Binder variants against the flagellar secretion chaperone FliS

The target was the flagellar secretion chaperone FliS from Actinomycetota.

Target sequence: MTTAAQLRNRYAQDTVSTASPAKLLVMLYDRLSKDLLNAEQAVVAGDIPGAHAAIVHAQEIITELAVTLDVSAWEGGEKLLAVYEFCLQELFQANVHKDAARVHSVREIIEPLRDSWKQAAAQTGEKP

Starting binder sequence: QPVANMSPRQQILLAYNEPADPKAMERLLDLLLEKIARIRDRRGDTQSADYKKFVRLIEEKRAQ

Co-folded model of the target and the binder:
């Protein structure tokens, strides 16, 4: 059985099979950010099927991120899991009510996280 | 040993634990949780019961 996140990971894996795990995480966050932007734009445009598809794709990525997180191994893990929980619930409400402001709130949470993972990946690439 | 032999989940897990500035990340998470609390207050949402249900769902998915 193959999820949409697993299919996206297959494409990313083909592209970055020699790349670091940090770059895979960044690629997932980049795709998540794109899905959220597309969802917000679709809601504003009244494109209900497009909004639904983009929100569901975003939720699938966040779910995969949450499932792989080991909260017992990293002190920030419970905090990050709580962030993912909020994002999933906010997107559920955004989808039910076609509420662009709720999608935007999720973008405001996700984009600083993406930037932080990108910064970490750049530092890993510079290591001797 | 090569990254190419790791599953996507194994790679994501390793990336979460990659050497980084954990103090900076935890500070960011505190800022984001504060923002989330303000959003929830404005929307009239409650968090605690939904969070426990969410954690249970995630544990079930991990078992698959």
């Amino acid at each position: 059985m193959t999820t949409a996140a697993q299919l996206r990971n297959r494409y990313a894996q083909d592209t970055v099979s020699t790349a670091s795990p940090a770059k895979l995480l960044v690629m997932l966050y980049d795709r998540l950010s794109k899905d959220l932007l597309n969802a917000e734009q679709a809601v504003v445009a009244g494109d209900i099927p497009g909004a639904h598809a983009a929100i569901v794709h975003a939720q699938e990525i966040i779910t995969e991120l949450a499932v792989t997180l080991d909260v017992s191994a990293w002190e920030g893990g419970e905090k990050l899991l709580a962030v993912y929980e909020f994002c999933l619930q906010e997107l559920f409400q955004a989808n039910v009510h076609k509420d662009a402001a709720r999608v935007h709130s999720v973008r405001e949470i996700i984009e600083p996280l993406r930037d932080s993972w990108k910064q970490a990946a750049a530092q890993t690439g510079e290591k001797p | 040993q090569p990254v190419a032999n790791m599953s996507p989940r194994q790679q994501i897990l390793l990336a979460y634990n990659e050497p980084a500035d954990p103090k900076a990340m935890e500070r960011l998470l505190d800022l984001l949780l504060e923002k989330i609390a303000r959003i929830r207050d404005r929307r009239g949402d409650t968090q605690s019961a939904d969070y426990k249900k969410f954690v249970r769902l995630i544990e079930e998915k991990r078992a698959q």

The structures and binding effects described here, however plausible, were all computed, not measured.

1. The first step made the binder edits M25->Y + L32->R + I58->R. In helix 2, M25 had rested on target W74 and W117, and L32 on target I109 and L113; I58 in helix 3 had touched target A66 and V67. In summary, the prediction was a large setback. No reliable pose emerged, so contacts could not explain it. Burying a charge at position 32 was one possible cause.

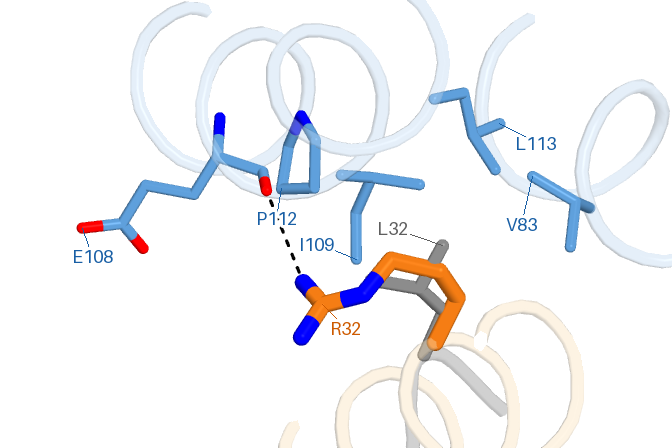
L32->R near target I109, P112 and L113, with the old side chain gray, the new one orange and target residues blue. Throughout, dashed lines are the polar contacts of just the one model drawn; a bond that most other predictions lack is treated as absent in the text.

2. Y16->Q changed a helix 1 tyrosine that lay among target L25, L65, T68, L69, L80, Y84 and W117, hydrogen bonding to Y84 and the L65 backbone. In the modelled complex, the variant bound more favorably than the starting design, and the edit was kept. Glutamine preserved those hydrogen bonds and added another to target T68, while binder N17 gained contact with target L69 and the T68 backbone. The slimmer amide probably satisfied the site's polar groups while letting its neighbor settle.

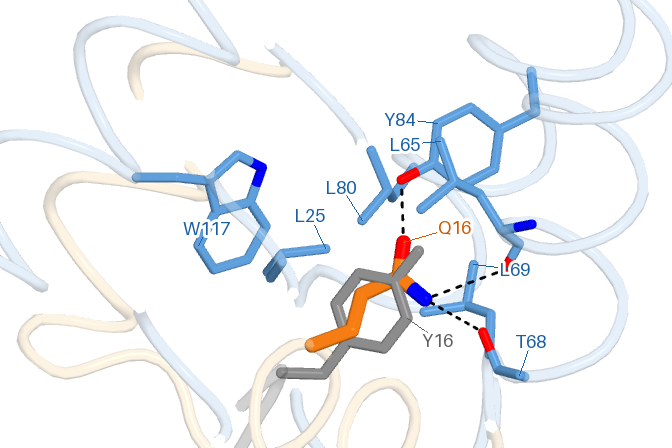
Y16->Q among target L25, L65, T68, L69 and Y84.

3. L32->F replaced the helix 2 leucine lying against target I109 and L113. Applied to the best design so far, it yielded a looser predicted binder and was dropped. The ring also reached target P112, but binder L28 lost that contact and binder K35 stopped packing against target E108 and I109. The extra bulk seemingly displaced its neighbors.

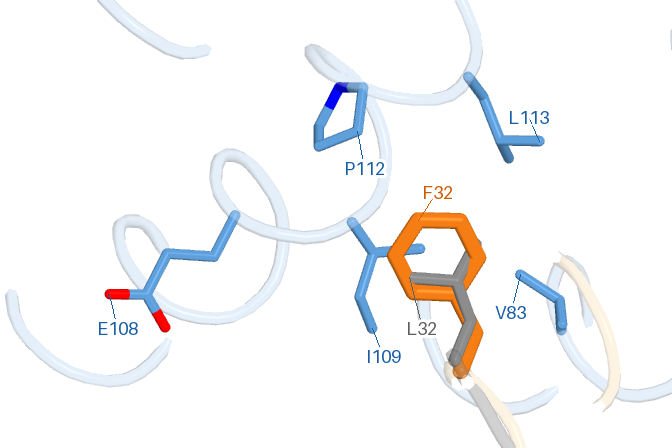
L32->F beside target E108, I109, P112 and L113.

4. This step combined Q16->F + P19->L + L33->N. Q16 had hydrogen bonded to target L65, T68 and Y84, loop residue P19 had touched target W74 and W117, and L33 in helix 2 had met target K79, A82 and V83. With these edits, the binder ranked below the best design so far in predicted binding. F16 made no hydrogen bonds, L19 left target W74 for A22, A120 and A121, and N33 traded its packing for a hydrogen bond to the target K79 backbone. Any of these losses could have mattered.

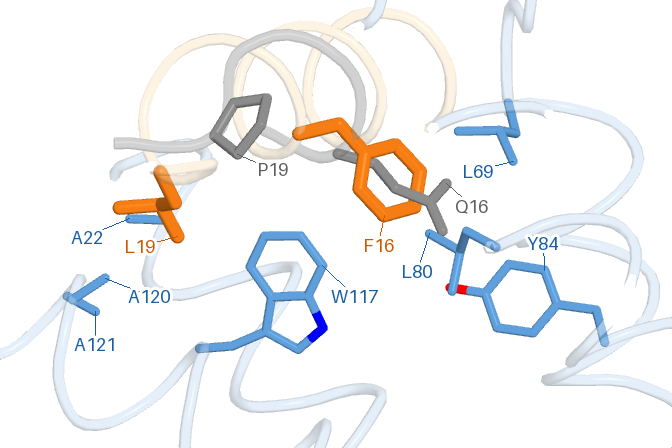
Q16->F and P19->L with target A22, L69, Y84, W117 and A120.

5. I12->Q altered a helix 1 residue nestled against target L24, L25, L28 and T68. By the prediction, it left the binder holding the target less tightly. Q12 found no lasting partner, the pose shifted, and binder R9 lost its salt bridge to target E64. A polar amide was probably a poor match for this leucine-rich patch.

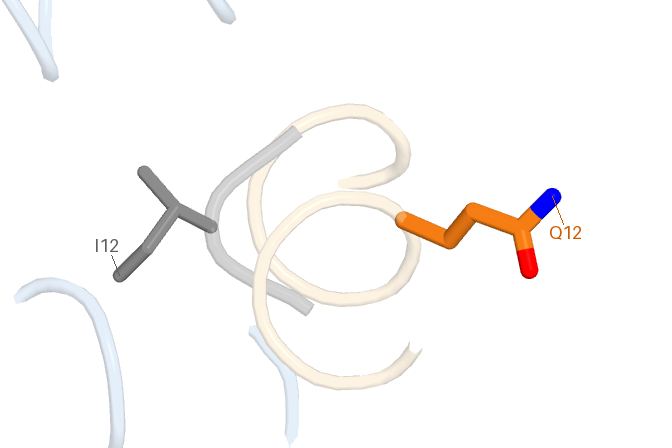
I12->Q, with the old binder overlaid on the new pose and no target residue near enough to draw.

6. L32->F + Y51->K + F54->V spanned helices 2 and 3. L32 had contacted target I109 and L113, Y51 target A82 and E85, and F54 target L81, E85 and L88. The computed result amounted to a setback. F32 again took target P112 from binder L28, K51 and V54 reached target Q89, and binder R40 lost its salt bridge to target E85. Since L32->F had hurt alone, the helix 3 edits could not be judged.

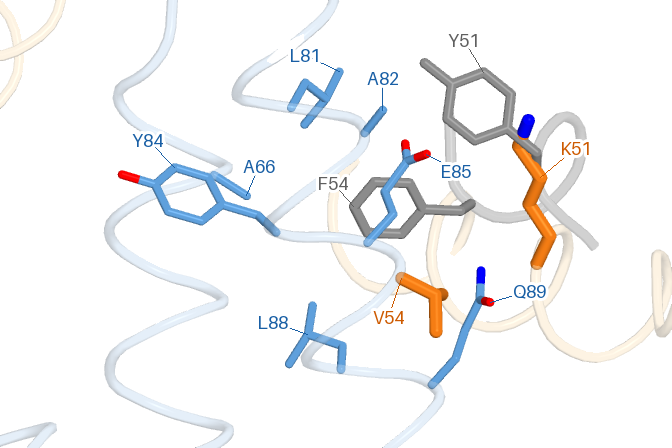
F54->V and Y51->K near target L81, A82, E85, L88 and Q89.

7. Next came Q16->Y + L28->Y + F54->W. Q16 had bonded to target L65, T68 and Y84, L28 in helix 2 had covered target P112 and L113, and F54 had met target L81, E85 and L88. In the modelled complex, this variant bound far less favorably than the best design so far. Y16 lacked the hydrogen bond to target T68, Y28 only grazed target S116, and W54 lay against target L88, Q89 and F92. Undoing step 2 and losing the L28 packing both plausibly contributed.

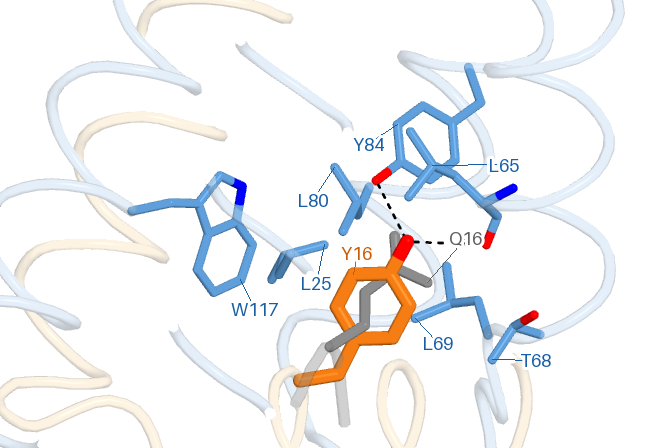
Q16->Y surrounded by target L25, T68, L69, L80, Y84 and W117.

8. L13->A + D30->V + D50->L placed an edit in each helix. L13 had touched target T68, D30 had formed a salt bridge with target K79, and D50 had hydrogen bonded to target Q89. Together they yielded a tighter predicted binder, and all were carried forward. A13 and V30 stayed against the same partners, though the salt bridge was gone, and L50 settled on target F86, while binder Y51 left target A82 and E85. Nonpolar cover for that phenylalanine may have helped, but no edit was tested alone.

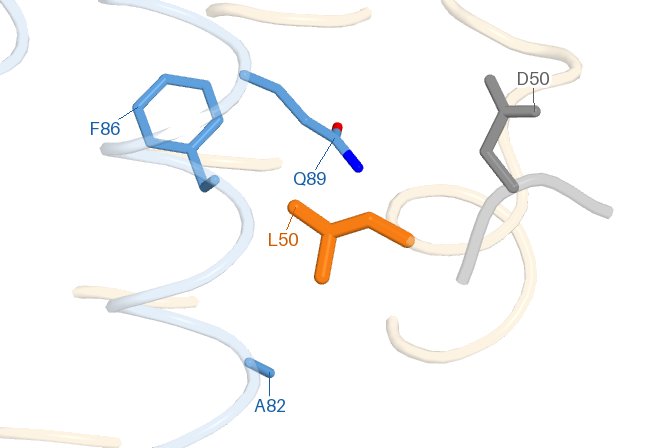
D50->L near target A82, F86 and Q89, with the old binder overlaid on the new pose.

9. M25->W + V30->Q + R43->K all fell in helix 2. M25 had touched target W74 and W117, and V30 target K79; R43 had paired with target E90, lain against R102 and hydrogen bonded to S105. So edited, the binder was expected to rank below the best design so far. W25 additionally reached target L113 and S116, Q30 scarcely met target K79, and K43 kept the salt bridge but lost the hydrogen bond. Binder Q16 also lost packing against target L25 and L65. The cost could not be assigned to one edit.

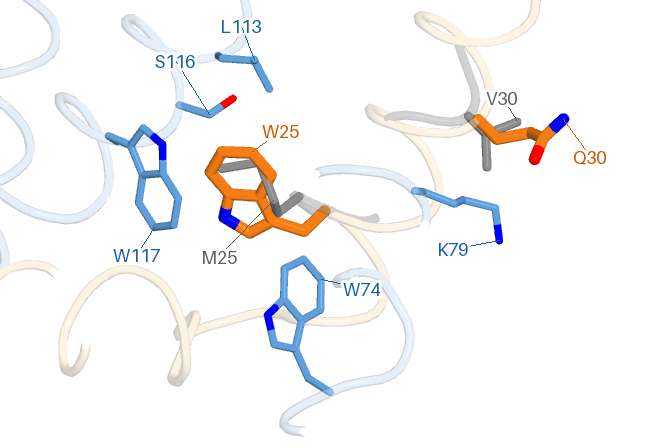
M25->W and V30->Q with target W74, K79, L113, S116 and W117.

10. This step made R9->E + N17->Y + L50->R. In helix 1, R9 had paired with target E64, and N17 had hydrogen bonded to the target backbone at T68 and D70; L50 had rested on target F86. The edits left the binder with a much weaker predicted hold. The pose shifted, E9 had no stable contact, Y17 moved to target P21, A22, L25 and W117, and R50 only brushed target E85 and Q89. Charge repulsion, lost backbone bonds and lost nonpolar packing were all candidate causes.

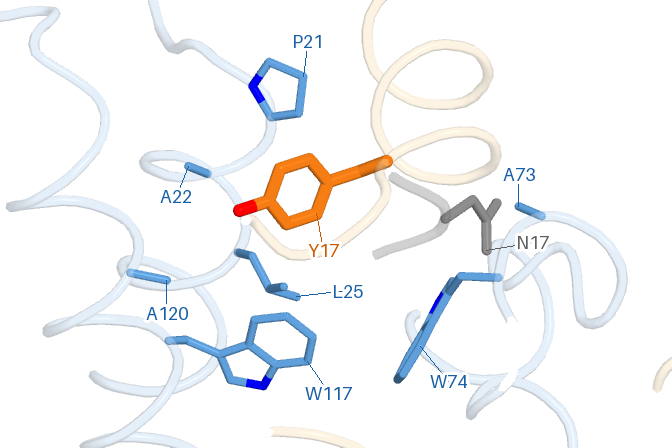
N17->Y with target P21, A22, L25, A73 and W117.

11. Q16->Y was tried alone, replacing the glutamine bonded to target L65, T68 and Y84. In sum, it was a large predicted setback. Tyrosine added packing against target L80 but lost the hydrogen bonds to target T68 and Y84, and binder N17 let go of target L69 and the T68 backbone. This mirrored step 2, suggesting that polar fit here mattered more than filling space.

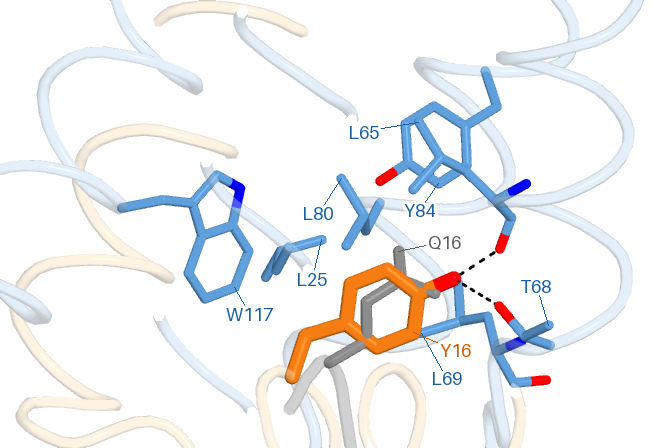
Q16->Y among target L65, T68, L69, L80 and Y84.

12. M25->I changed the helix 2 methionine lying on target W74 and W117. In the modelled complex, the variant bound about as favorably as the best design so far, and it was not adopted. Isoleucine touched the same tryptophans, although binder K35 slipped off target I109. Either medium-sized nonpolar side chain apparently suited this aromatic surface.

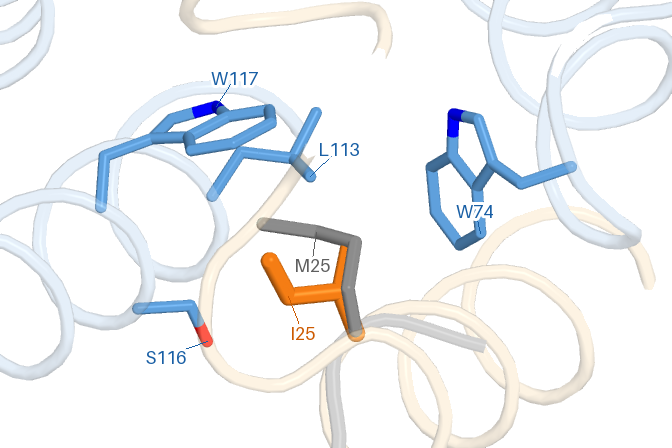
M25->I beside target W74, L113, S116 and W117.

13. L31->M altered a helix 2 residue with no persistent target contact. It yielded a binder predicted to be roughly equivalent to the best design so far, and L31 stayed. Methionine found no partner either, which probably explained the indifference.

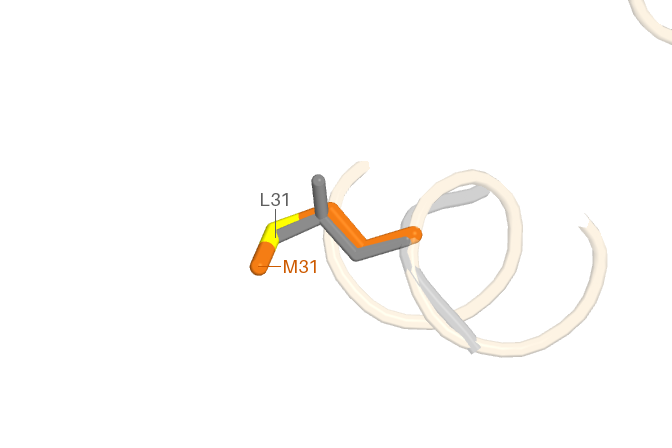
L31->M, with no target residue close enough to show.

14. The edits here were R9->D + Q11->F + P19->R. R9 had met target E64 and T68, Q11 in helix 1 target P21 and L24, and P19 target W74 and W117. With them, the binder ranked far below the best design so far in predicted binding. D9 put a negative charge near target E64, F11 kept only target L24, and R19 stayed on the tryptophans. Binder I12 lost target L24 and L25. Repulsion and a loosened helix 1 were plausible causes, though the edits were not separated.

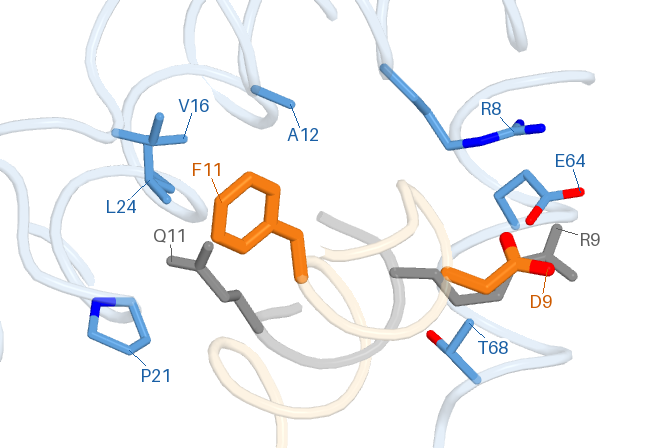
Q11->F and R9->D near target P21, L24, E64 and T68.

15. E26->D shortened a helix 2 side chain that formed a salt bridge with target K79 while lying near the like-charged target E75. As computed, it left the binder holding on about as tightly, and it was not kept. Aspartate retained both the attraction and the repulsion, so length seemed to matter little.

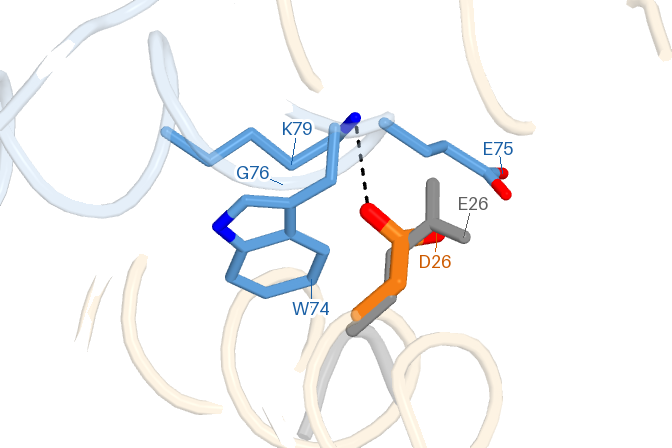
E26->D beside target E75, G76 and K79.

16. E26->N removed the charge from the same position between target E75 and K79. The prediction came out as a neutral change, and E26 remained. Asparagine hydrogen bonded to both target residues. Relief from repulsion may have offset the lost salt bridge.

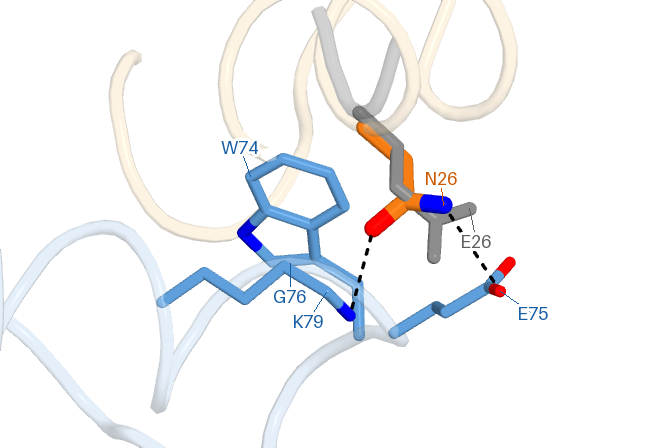
E26->N beside target E75, G76 and K79.

17. R40->M replaced a helix 2 arginine that lay on target F86 and hydrogen bonded to target Q89. In the modelled complex, the variant bound more favorably than the best design so far, and the edit was kept. M40 stayed on target F86, binder F54 joined it there, and binder K53 and F54 reached target A82. Binder L33 lost target V83, and binder R43 its bond to target S105. An uncharged, flexible side chain probably suited the aromatic ring and let helix 3 pack alongside.

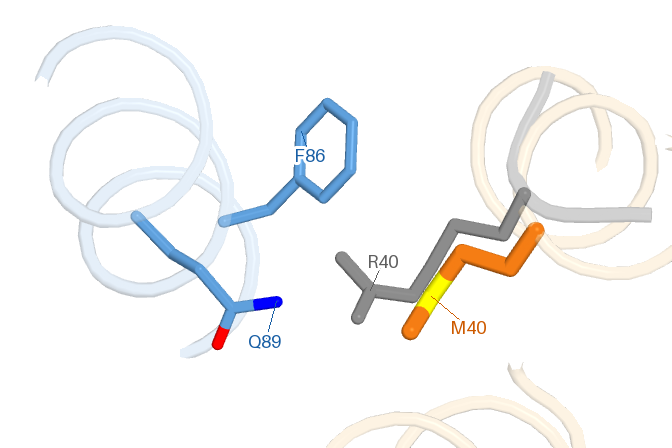
R40->M with target F86 and Q89.

18. R9->I changed the helix 1 arginine that paired with target E64 and leaned on target T68. It yielded a binder of about the same predicted strength, and R9 was retained. Isoleucine only skimmed target A4, E64 and T68, and binder I12 lost target L25. The salt bridge thus looked dispensable, and its loss alone was unlikely to explain steps 10 and 14.

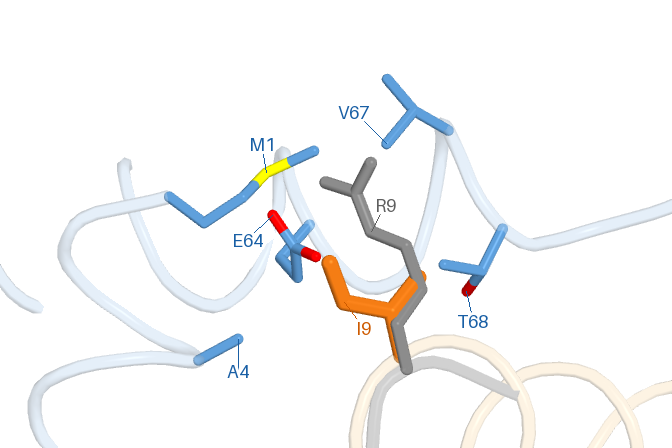
R9->I near target A4, E64, V67 and T68.

19. N17->W replaced the helix 1 asparagine that bonded to the target backbone at T68 and D70 and touched target L69 and A73. With it, the binder was predicted to rank far below the best design so far. Tryptophan made only glancing contact with target W74, while binder I12 lost target L25 and T68 and binder Q16 lost packing against target L65. The large ring apparently could not replace the amide's hydrogen bonds and unsettled the helix's fit.

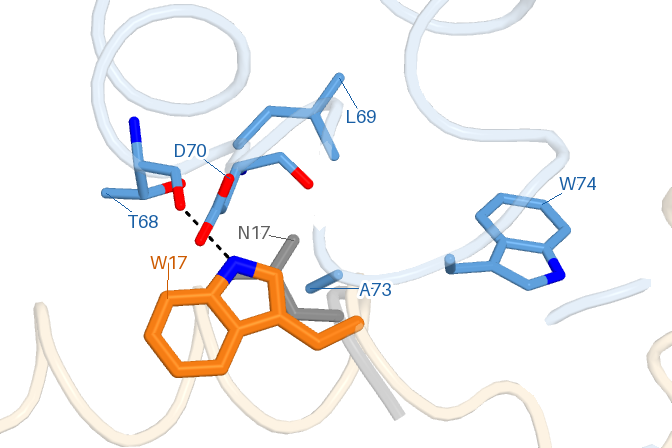
N17->W with target T68, L69, D70, A73 and W74.

The best design overall came from step 17 and carried L13->A + Y16->Q + D30->V + R40->M + D50->L. Its predicted binding was far better than the starting design's, and its interface was modelled with confidence.

Final binder sequence: QPVANMSPRQQIALAQNEPADPKAMERLLVLLLEKIARIMDRRGDTQSALYKKFVRLIEEKRAQ

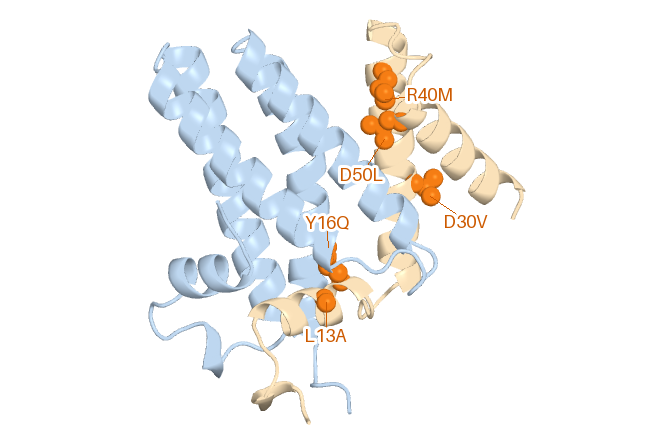
The whole final complex, with the target pale blue, the binder pale orange and side chains that differ from the start as orange spheres.

In binder helix 1, the predictions favored nonpolar I12 against target L24, L25 and L28, followed by amides at positions 16 and 17. Binder Q16 hydrogen bonded to target T68, Y84 and the L65 backbone, and binder N17 to the target backbone at T68 and D70. Glutamine at 12 was costly, and tyrosine at 16 or tryptophan at 17 could be very costly.

Along binder helix 2, they favored medium-sized nonpolar side chains: methionine or isoleucine at 25 on target W74 and W117, leucines at 28 and 32 on target I109, P112 and L113, and methionine over arginine at 40. Binder I36, M40, L50 and F54 gathered around target F86, although only position 40 was tested alone. Binder L29 and I36 sat in the interface but were never varied.

The predictions tolerated isoleucine at binder position 9, aspartate or asparagine at 26, and methionine at 31, and the salt bridges to target E64 and K79 appeared replaceable. They argued against aromatic bulk at 16, 17 and 32, a polar residue at 12 and, on the weaker evidence of combined edits, an acidic residue at 9 facing target E64.